# Mutating a minibinder against a bacterial DUF4332 protein

An arginine in a loop of the target, a bacterial DUF4332 domain-containing protein, meets both aromatic and acidic side chains of a 94-residue helical minibinder. All structures and binding effects described here are computed, not measured.

Target sequence: MAKLSKIEGIGDSFAEKLKGAGITTIEKLLAEGATSQGRKEIAKKSKISEKLISKWVHHADLFRIKGIAGQKAELLEASGVDSVKTLAKSKPESLYTSMLQMNEKKNLVQRVPGMVQIQRWVETARKMPSVVK

Starting binder: GEEDEDYLDEDDEEDIYDILVDANDPEAVDGYAKMDKEEKREVYRAARKEYREYKKYKTRKAKRPVYEKLFDKLVKAVRKWIRRMVKKGKFKSQ

This arginine, Arg111, contacts Asp22 in binder helix 1 and Tyr67, Glu68 and Phe71 in binder helix 4. The target presents further positive charges at Lys6, Lys66, Lys72 and Arg120, and negative ones at Glu8 and Glu74. Each variant is made from, and compared with, the best binder so far, called the working design.

## 1. R60S, A62V, Y67K

In binder helix 4, Arg60 forms salt bridges with target Glu8 and Glu74, the Ala62 backbone hydrogen-bonds to target Gln110, and Tyr67 rests against target Gln110 and Arg111. With these residues replaced, predicted affinity decreases. No reliable binding geometry emerges, plausibly because serine cannot pair with the glutamates and lysine brings positive charge toward Arg111.

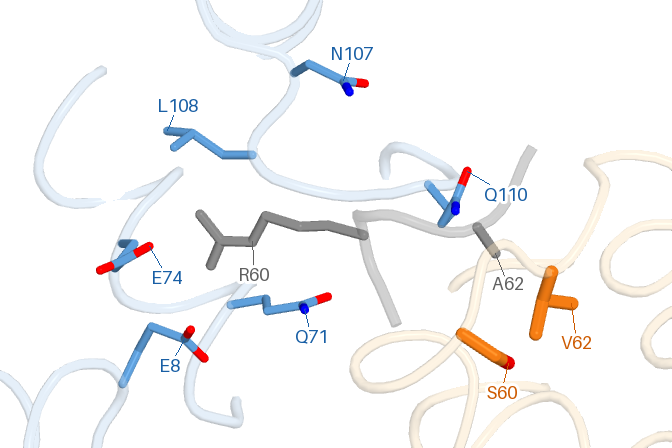
R60S and A62V overlaid on the earlier pose, with old side chains gray, new ones orange, and target residues including Glu8, Glu74 and Gln110 blue. In every panel, a dashed line is a polar contact in that particular model; some don't hold up in repeat predictions, and the text doesn't count them.

## 2. P26V, A28V, V75M

Pro26 in binder helix 2 touches target Val116 and hydrogen-bonds through its backbone to target Arg120, while binder Ala28 and Val75 make no stable target contact. The variant is inferior by the score. Its placement is uncertain, and the contacts do not reveal which mutation is responsible.

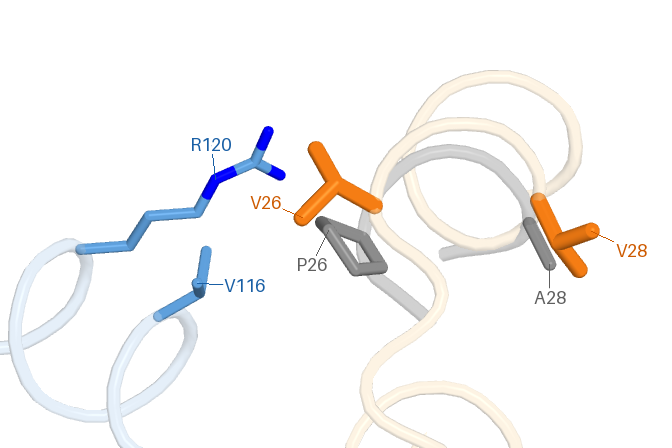
P26V and A28V overlaid on the earlier pose, with target Val116 and Arg120.

## 3. D22L, N24P, P26M

Binder Asp22 pairs with target Lys72 and contacts Arg111, the binder's loop residue Asn24 lies against target Gly114, and Pro26 meets target Val116 and Arg120. The modelled interface deteriorates and has no well-defined arrangement. Leucine cannot keep the salt bridge, and relocating a proline may distort the turn into helix 2.

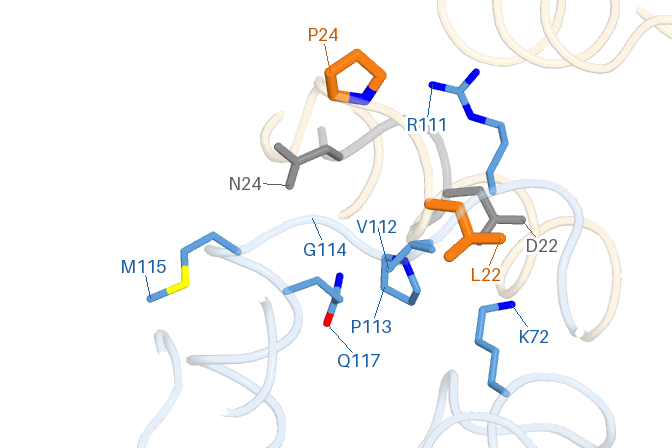
D22L and N24P on the earlier pose, near target Lys72, Arg111 and Gly114.

## 4. D22N, N24D, K40R

The binder's acid at position 22, facing target Lys72, trades places with the amide beside target Gly114, while Lys40 in binder helix 3, near target Lys66, becomes arginine. This combination is expected to hurt. The binder cannot be placed reliably, perhaps because a salt bridge is removed while the like charge near Lys66 remains.

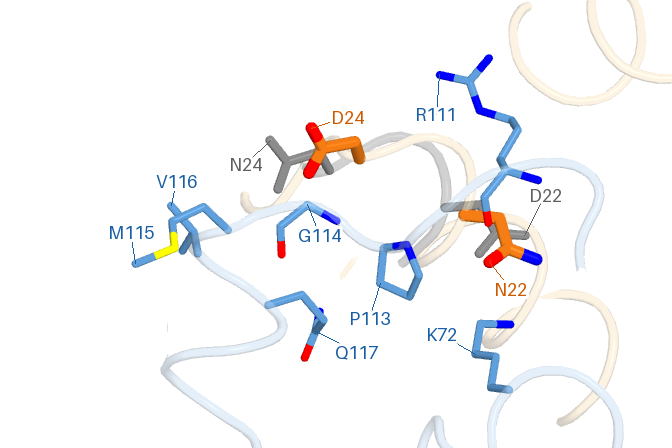
D22N and N24D on the earlier pose, with target Lys72, Arg111 and Gly114 through Gln117.

## 5. P26D, F71E

Acids replace binder Pro26, next to target Val116 and Arg120, and binder Phe71, which leans on target Arg111. The variant is predicted to bind more weakly, with no dependable pose. Although both acids could complement arginines, their charge may not repay the loss of nonpolar packing.

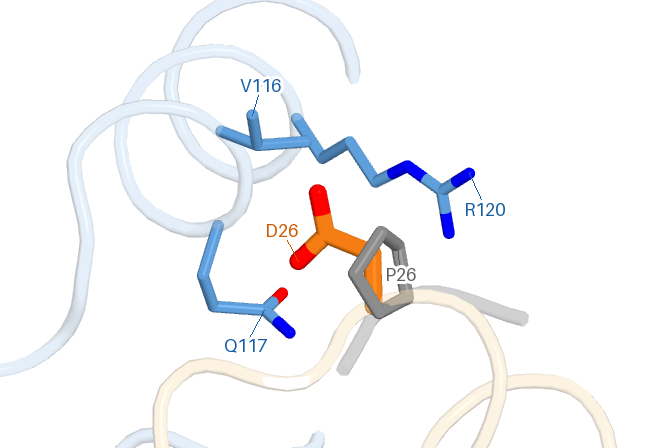
P26D superimposed on the earlier pose, beside target Val116, Gln117 and Arg120.

## 6. N24S, Y57R, T59D

These mutations fall in binder loops, where Asn24 contacts target Gly114, and Tyr57 and Thr59 graze target Gln110. Predicted affinity decreases. The complex is left unresolved, so the cause is unclear, though serine may be too short to fill the place of asparagine.

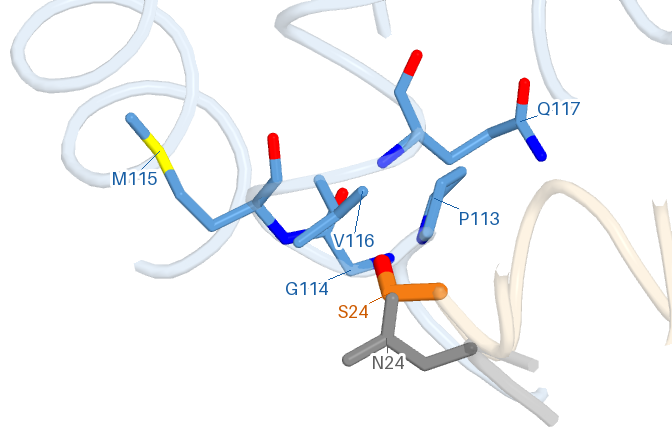
N24S on the earlier pose, alongside target Pro113 through Gln117.

## 7. V21E, D22Y

In binder helix 1, Val21 sits against target Gln117 and Trp121, and Asp22 engages target Lys72 and Arg111. By the score, the variant is inferior. It finds no convincing orientation, possibly because glutamate is costly to bury beside tryptophan and tyrosine offers Lys72 no countercharge.

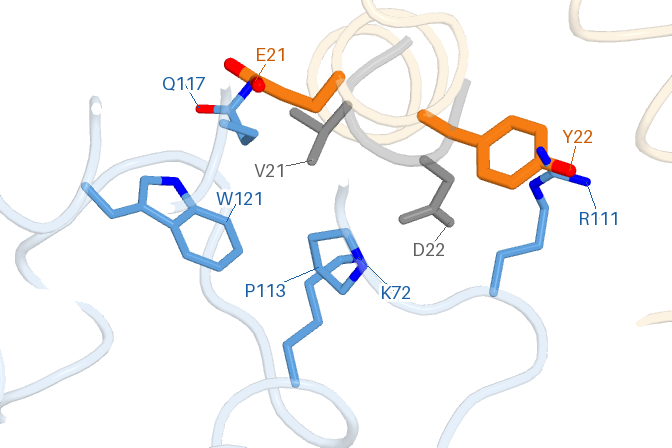
V21E and D22Y on the earlier pose, among target Lys72, Arg111, Gln117 and Trp121.

## 8. D6E, Y17E, V21D

Binder Asp6 lies in a loop without a steady partner, Tyr17 in helix 1 covers target Lys66 and Gly67, and Val21 meets target Gln117 and Trp121. The mutations are expected to hurt, and no trustworthy pose results. Acids at positions 17 and 21 probably sacrifice packing and crowd an already acidic helix with charge.

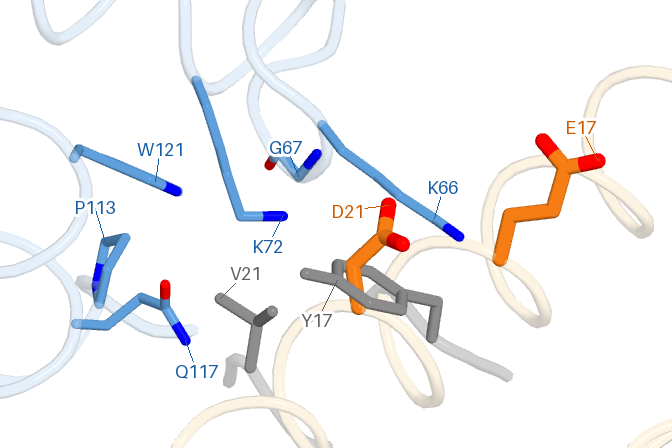
V21D and Y17E on the earlier pose, with target Lys66, Gly67, Gln117 and Trp121.

## 9. Y17D, A62Y, Y67V

This variant replaces binder Tyr17, over target Lys66 and Gly67, and binder Tyr67, over target Gln110 and Arg111. Binder Ala62, whose backbone bonds to Gln110, becomes tyrosine. The modelled interface deteriorates and its geometry becomes uncertain. A ring at position 62 apparently cannot compensate for the aromatic surfaces removed.

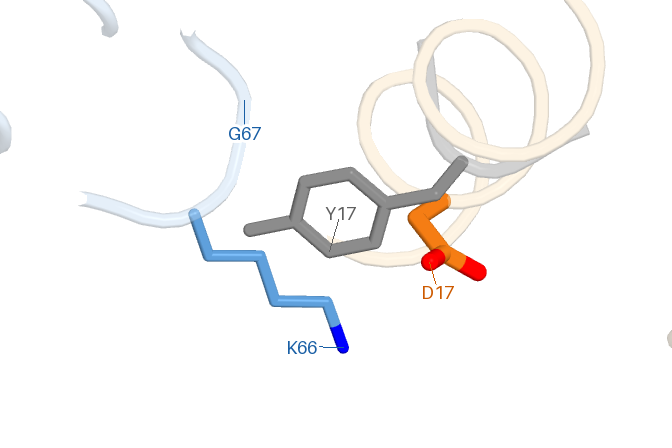
Y17D with target Lys66 and Gly67.

## 10. D30L, R60V

Hydrophobic residues replace Asp30 in binder helix 2, paired with target Arg120, and binder Arg60, paired with target Glu8 and Glu74. Weaker binding is predicted, without a clear docking position. The loss of salt bridges is the likely cause. The starting binder remains the working design.

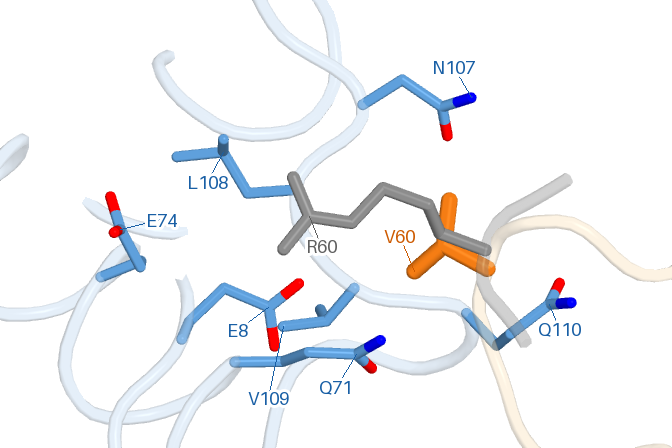
R60V with target residues including Glu8, Gln71, Glu74 and Leu108.

## 11. D18N, P26V

Asp18 in binder helix 1 only brushes target Gly67 and Lys72, while Pro26 contacts target Val116 and Arg120. Predicted affinity increases, and both mutations enter the working design.

Binder Asn18 still makes only light contact, now also with target Ala69. Val26 packs against both Val116 and Arg120, although the backbone hydrogen bond is gone. Valine may fit this surface better, but P26V also appears in the inferior variant 2, so the accompanying mutations evidently matter.

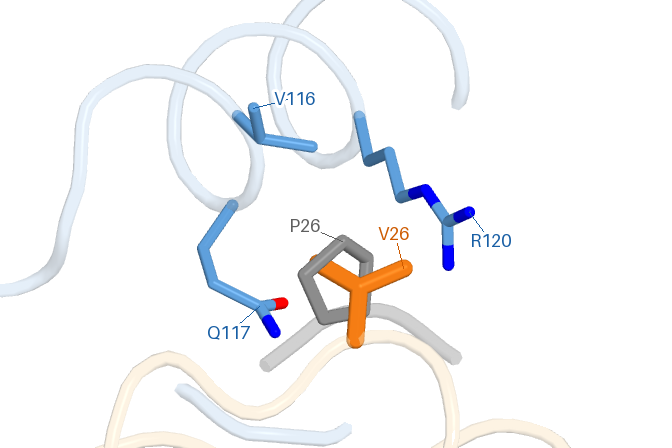
P26V with target Val116, Gln117 and Arg120.

## 12. V21T, A33D, P65K

Binder Val21 now rests on target Gln117, whereas Ala33 in helix 2 and Pro65 in helix 4 have no lasting target contact. The modelled interface improves, and this variant becomes the working design.

Thr21 keeps the packing and adds a hydrogen bond to target Lys72, Asp33 forms a salt bridge with target Lys66, and Lys65 has no steady partner. Elsewhere, binder Asp11 pairs with target Lys6, the binder's Asn18 backbone bonds to Lys72, and binder Asn24 bonds to the backbone of target Val116. Binder Lys40 is no longer close to Lys66, and binder Thr59 and Ala62 lose backbone bonds to target Gln110. The gain plausibly comes from satisfying the target's lysines, with threonine supplying a hydroxyl in a valine-like shape.

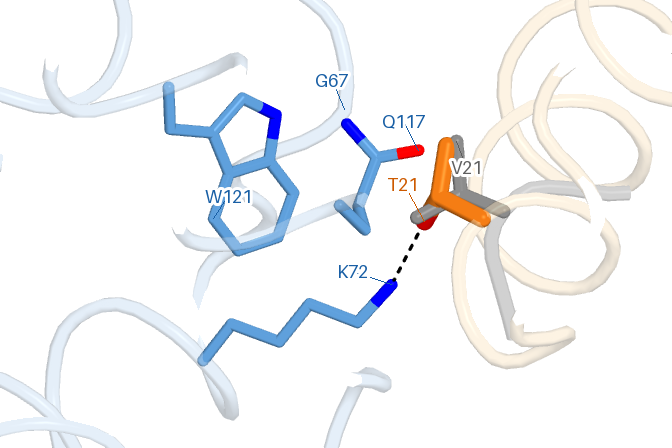
V21T with target Gly67, Lys72, Gln117 and Trp121.

## 13. V26D, D30R, E68L

Binder Val26 touches target Val116 and Arg120, while binder Asp30 and Glu68 pair with target Arg120 and Arg111, respectively. Predicted affinity decreases sharply. Asp26 keeps the Val116 contact and takes over the bridge to Arg120, and binder Arg64 gains a hydrogen bond to target Asn107, but Arg30 and Leu68 disengage. The new bonds seem insufficient to replace the original charge pairs, and Arg30 may also repel Arg120.

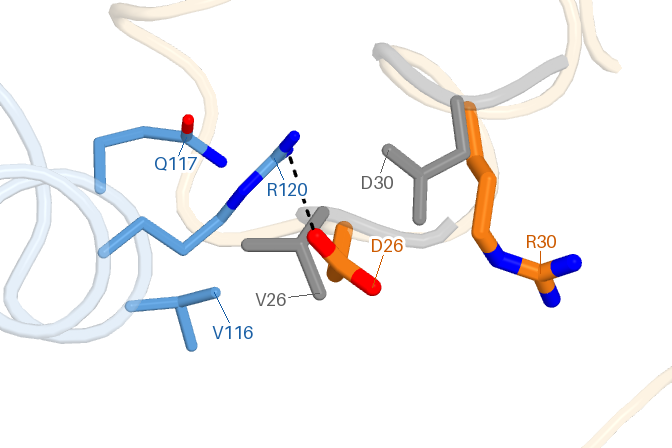
V26D and D30R with target Val116, Gln117 and Arg120.

## 14. E14N, D22W, R64H

Binder Glu14 and Asp22 form salt bridges with target Lys6 and Lys72, respectively, and binder Arg64 skims target Asn107, Val109 and Gln110. The variant is far inferior by the score and yields no credible pose. Helix 1 probably suffers from losing its lysine pairings, and tryptophan may be too bulky beside target Arg111.

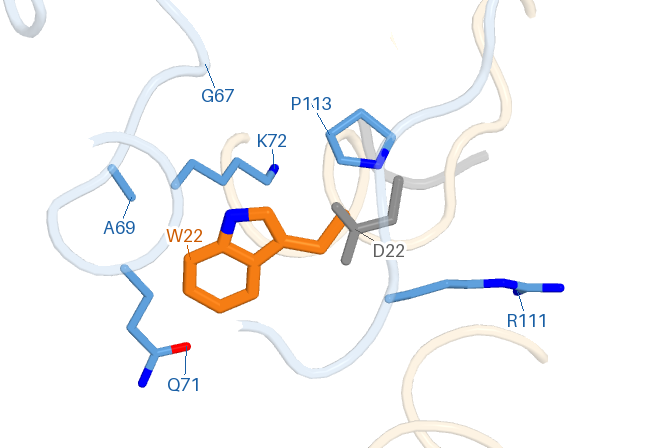
D22W overlaid on the earlier pose, near target Ala69, Lys72 and Arg111.

## 15. E27D, A28L, V29T

In binder helix 2, Glu27 and Ala28 make no persistent target contact, and Val29 lightly touches target Gln117. The variant is predicted to bind much more tightly and is carried forward as the working design.

The new side chains engage the target no more than the old ones, so their own contacts do not explain the result. However, binder Thr21 now packs against target Trp121, and binder Asn24 adds hydrogen bonds to the backbone of target Met115 and Gln117. The mutations may act indirectly, settling helix 2 and the preceding loop into a closer fit.

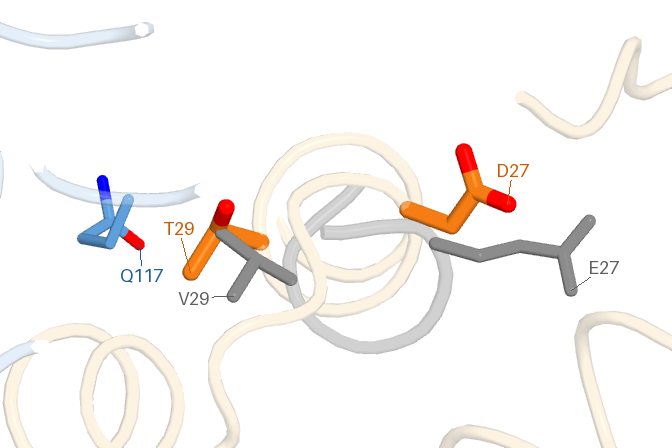
V29T and E27D with target Gln117.

## 16. K34M, E38D, E50D

Binder Lys34 in helix 2 and Glu38 and Glu50 in helix 3 all lack stable contact with the target. Predicted affinity is essentially unchanged. The replacements also stay out of the interface, which probably explains their neutrality, and they are not kept.

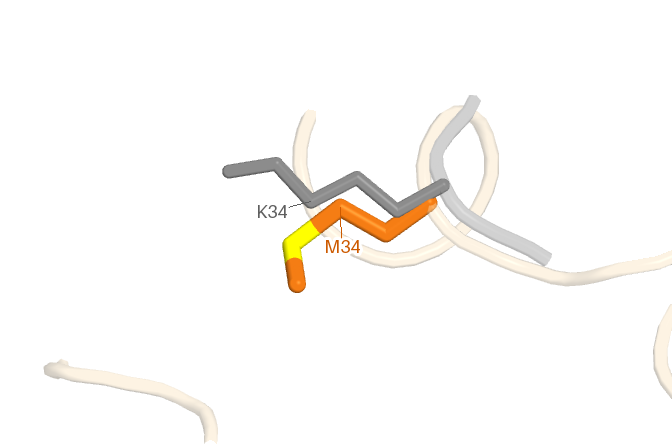
K34M, with no target residue near enough to be drawn.

## 17. Y17D, R60Y, F71E

Binder Tyr17 covers target Lys66 and Gly67, and Phe71 lies against target Arg111. Binder Arg60 bridges target Glu8 and Glu74, packs against Gln71 and Leu108, and makes backbone-mediated hydrogen bonds with Leu108 and Gln110. The modelled interface deteriorates severely, leaving no reliable arrangement. Tyrosine presumably cannot reproduce the arginine's network, and the acids again remove aromatic packing, as in variants 5 and 9.

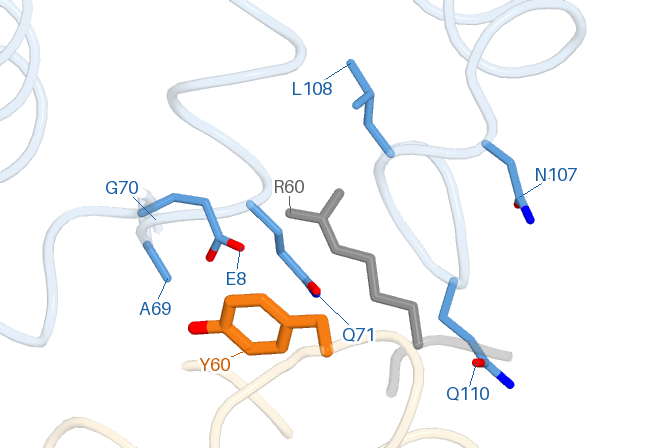
R60Y with target residues including Glu8, Gln71, Leu108 and Gln110.

## 18. N18M, V26M

Binder Asn18 touches target Gly67 and bonds through its backbone to target Lys72, while Val26 sits on target Val116 and Arg120. The methionines are expected to hurt substantially.

Met18 spreads over target Gly67, Ile68 and Ala69 without the Lys72 bond, and Met26 trades Val116 for target Gln117. Binder Asp15 replaces Asp11 at target Lys6. Binder Thr21 and Asn24 gain hydrogen bonds involving backbone, but Tyr17 loses its packing on Gly67, as does Thr21 on Gln117. The longer side chains may push their neighbors out of register.

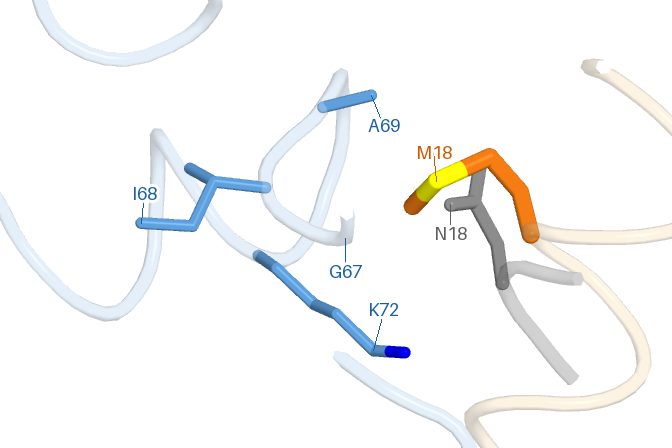
N18M with target Gly67, Ile68, Ala69 and Lys72.

## 19. N24D, K49G, R64F

Binder Asn24 hydrogen-bonds to the backbone of target Met115, Val116 and Gln117, and Lys49 in helix 3 has no steady target partner. Binder Arg64 bonds to the backbone of target Val109 and touches Gln110. Predicted affinity decreases.

Asp24 loses the Met115 bond, perhaps because aspartate lacks a side-chain hydrogen-bond donor. Phe64 lies against target Asn107, Val109 and Gln110 without hydrogen bonding. Binder Asn18 gains a bond to the target's Gly67 backbone, but Thr21 leaves target Trp121 and Arg60 loses its bond to Gln110. Glycine may also destabilize helix 3.

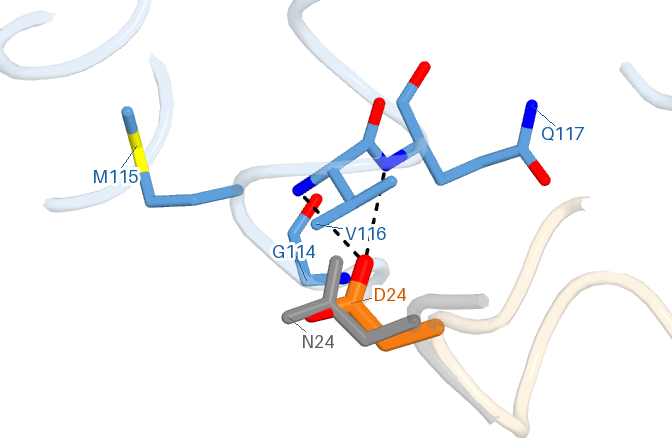
N24D with target Gly114, Met115, Val116 and Gln117.

## The final design and what the target favors

Variant 15 is the best overall, carrying D18N, V21T, P26V, E27D, A28L, V29T, A33D and P65K. It is far superior to the starting binder by the score, and its interface is predicted with confidence.

Final binder: GEEDEDYLDEDDEEDIYNILTDANDVDLTDGYDKMDKEEKREVYRAARKEYREYKKYKTRKAKRKVYEKLFDKLVKAVRKWIRRMVKKGKFKSQ

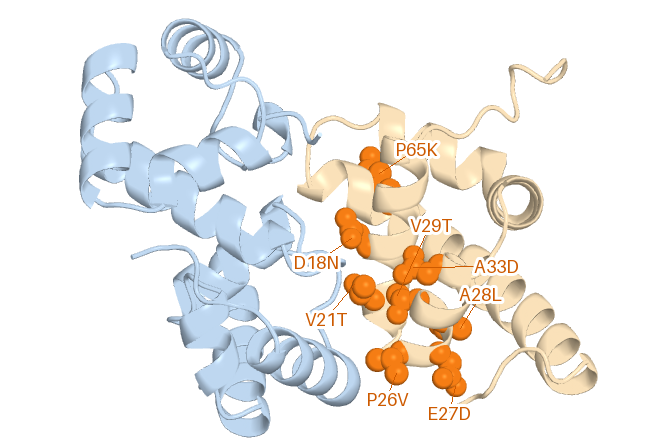
The final complex, with the target pale blue, the binder pale orange and side chains that differ from the start as orange spheres.

Because every variant combines mutations, preferences at single positions are inferences. The predictions favor binder acids facing the target's basic residues: Asp11 and Glu14 at Lys6, Asp22 at Lys72, Asp30 at Arg120, Asp33 at Lys66 and Glu68 at Arg111. Target Glu8 and Glu74 call for the opposite charge, supplied by binder Arg60. Aromatic rings are favored at binder position 17, over target Lys66 and Gly67, and at positions 67 and 71, around target Arg111.

Near the target's Gly114 to Trp121 segment, the predictions favor compact, neutral binder residues: threonine at 21 to pack and hydrogen-bond, asparagine at 24 to engage the target backbone, and valine at 26. Binder positions 27 to 29 may support this fit with little contact of their own. The predictions disfavor breaking the established salt bridges, exchanging packing residues for acids simply because the site is basic, and placing long side chains at positions 18 and 26 together.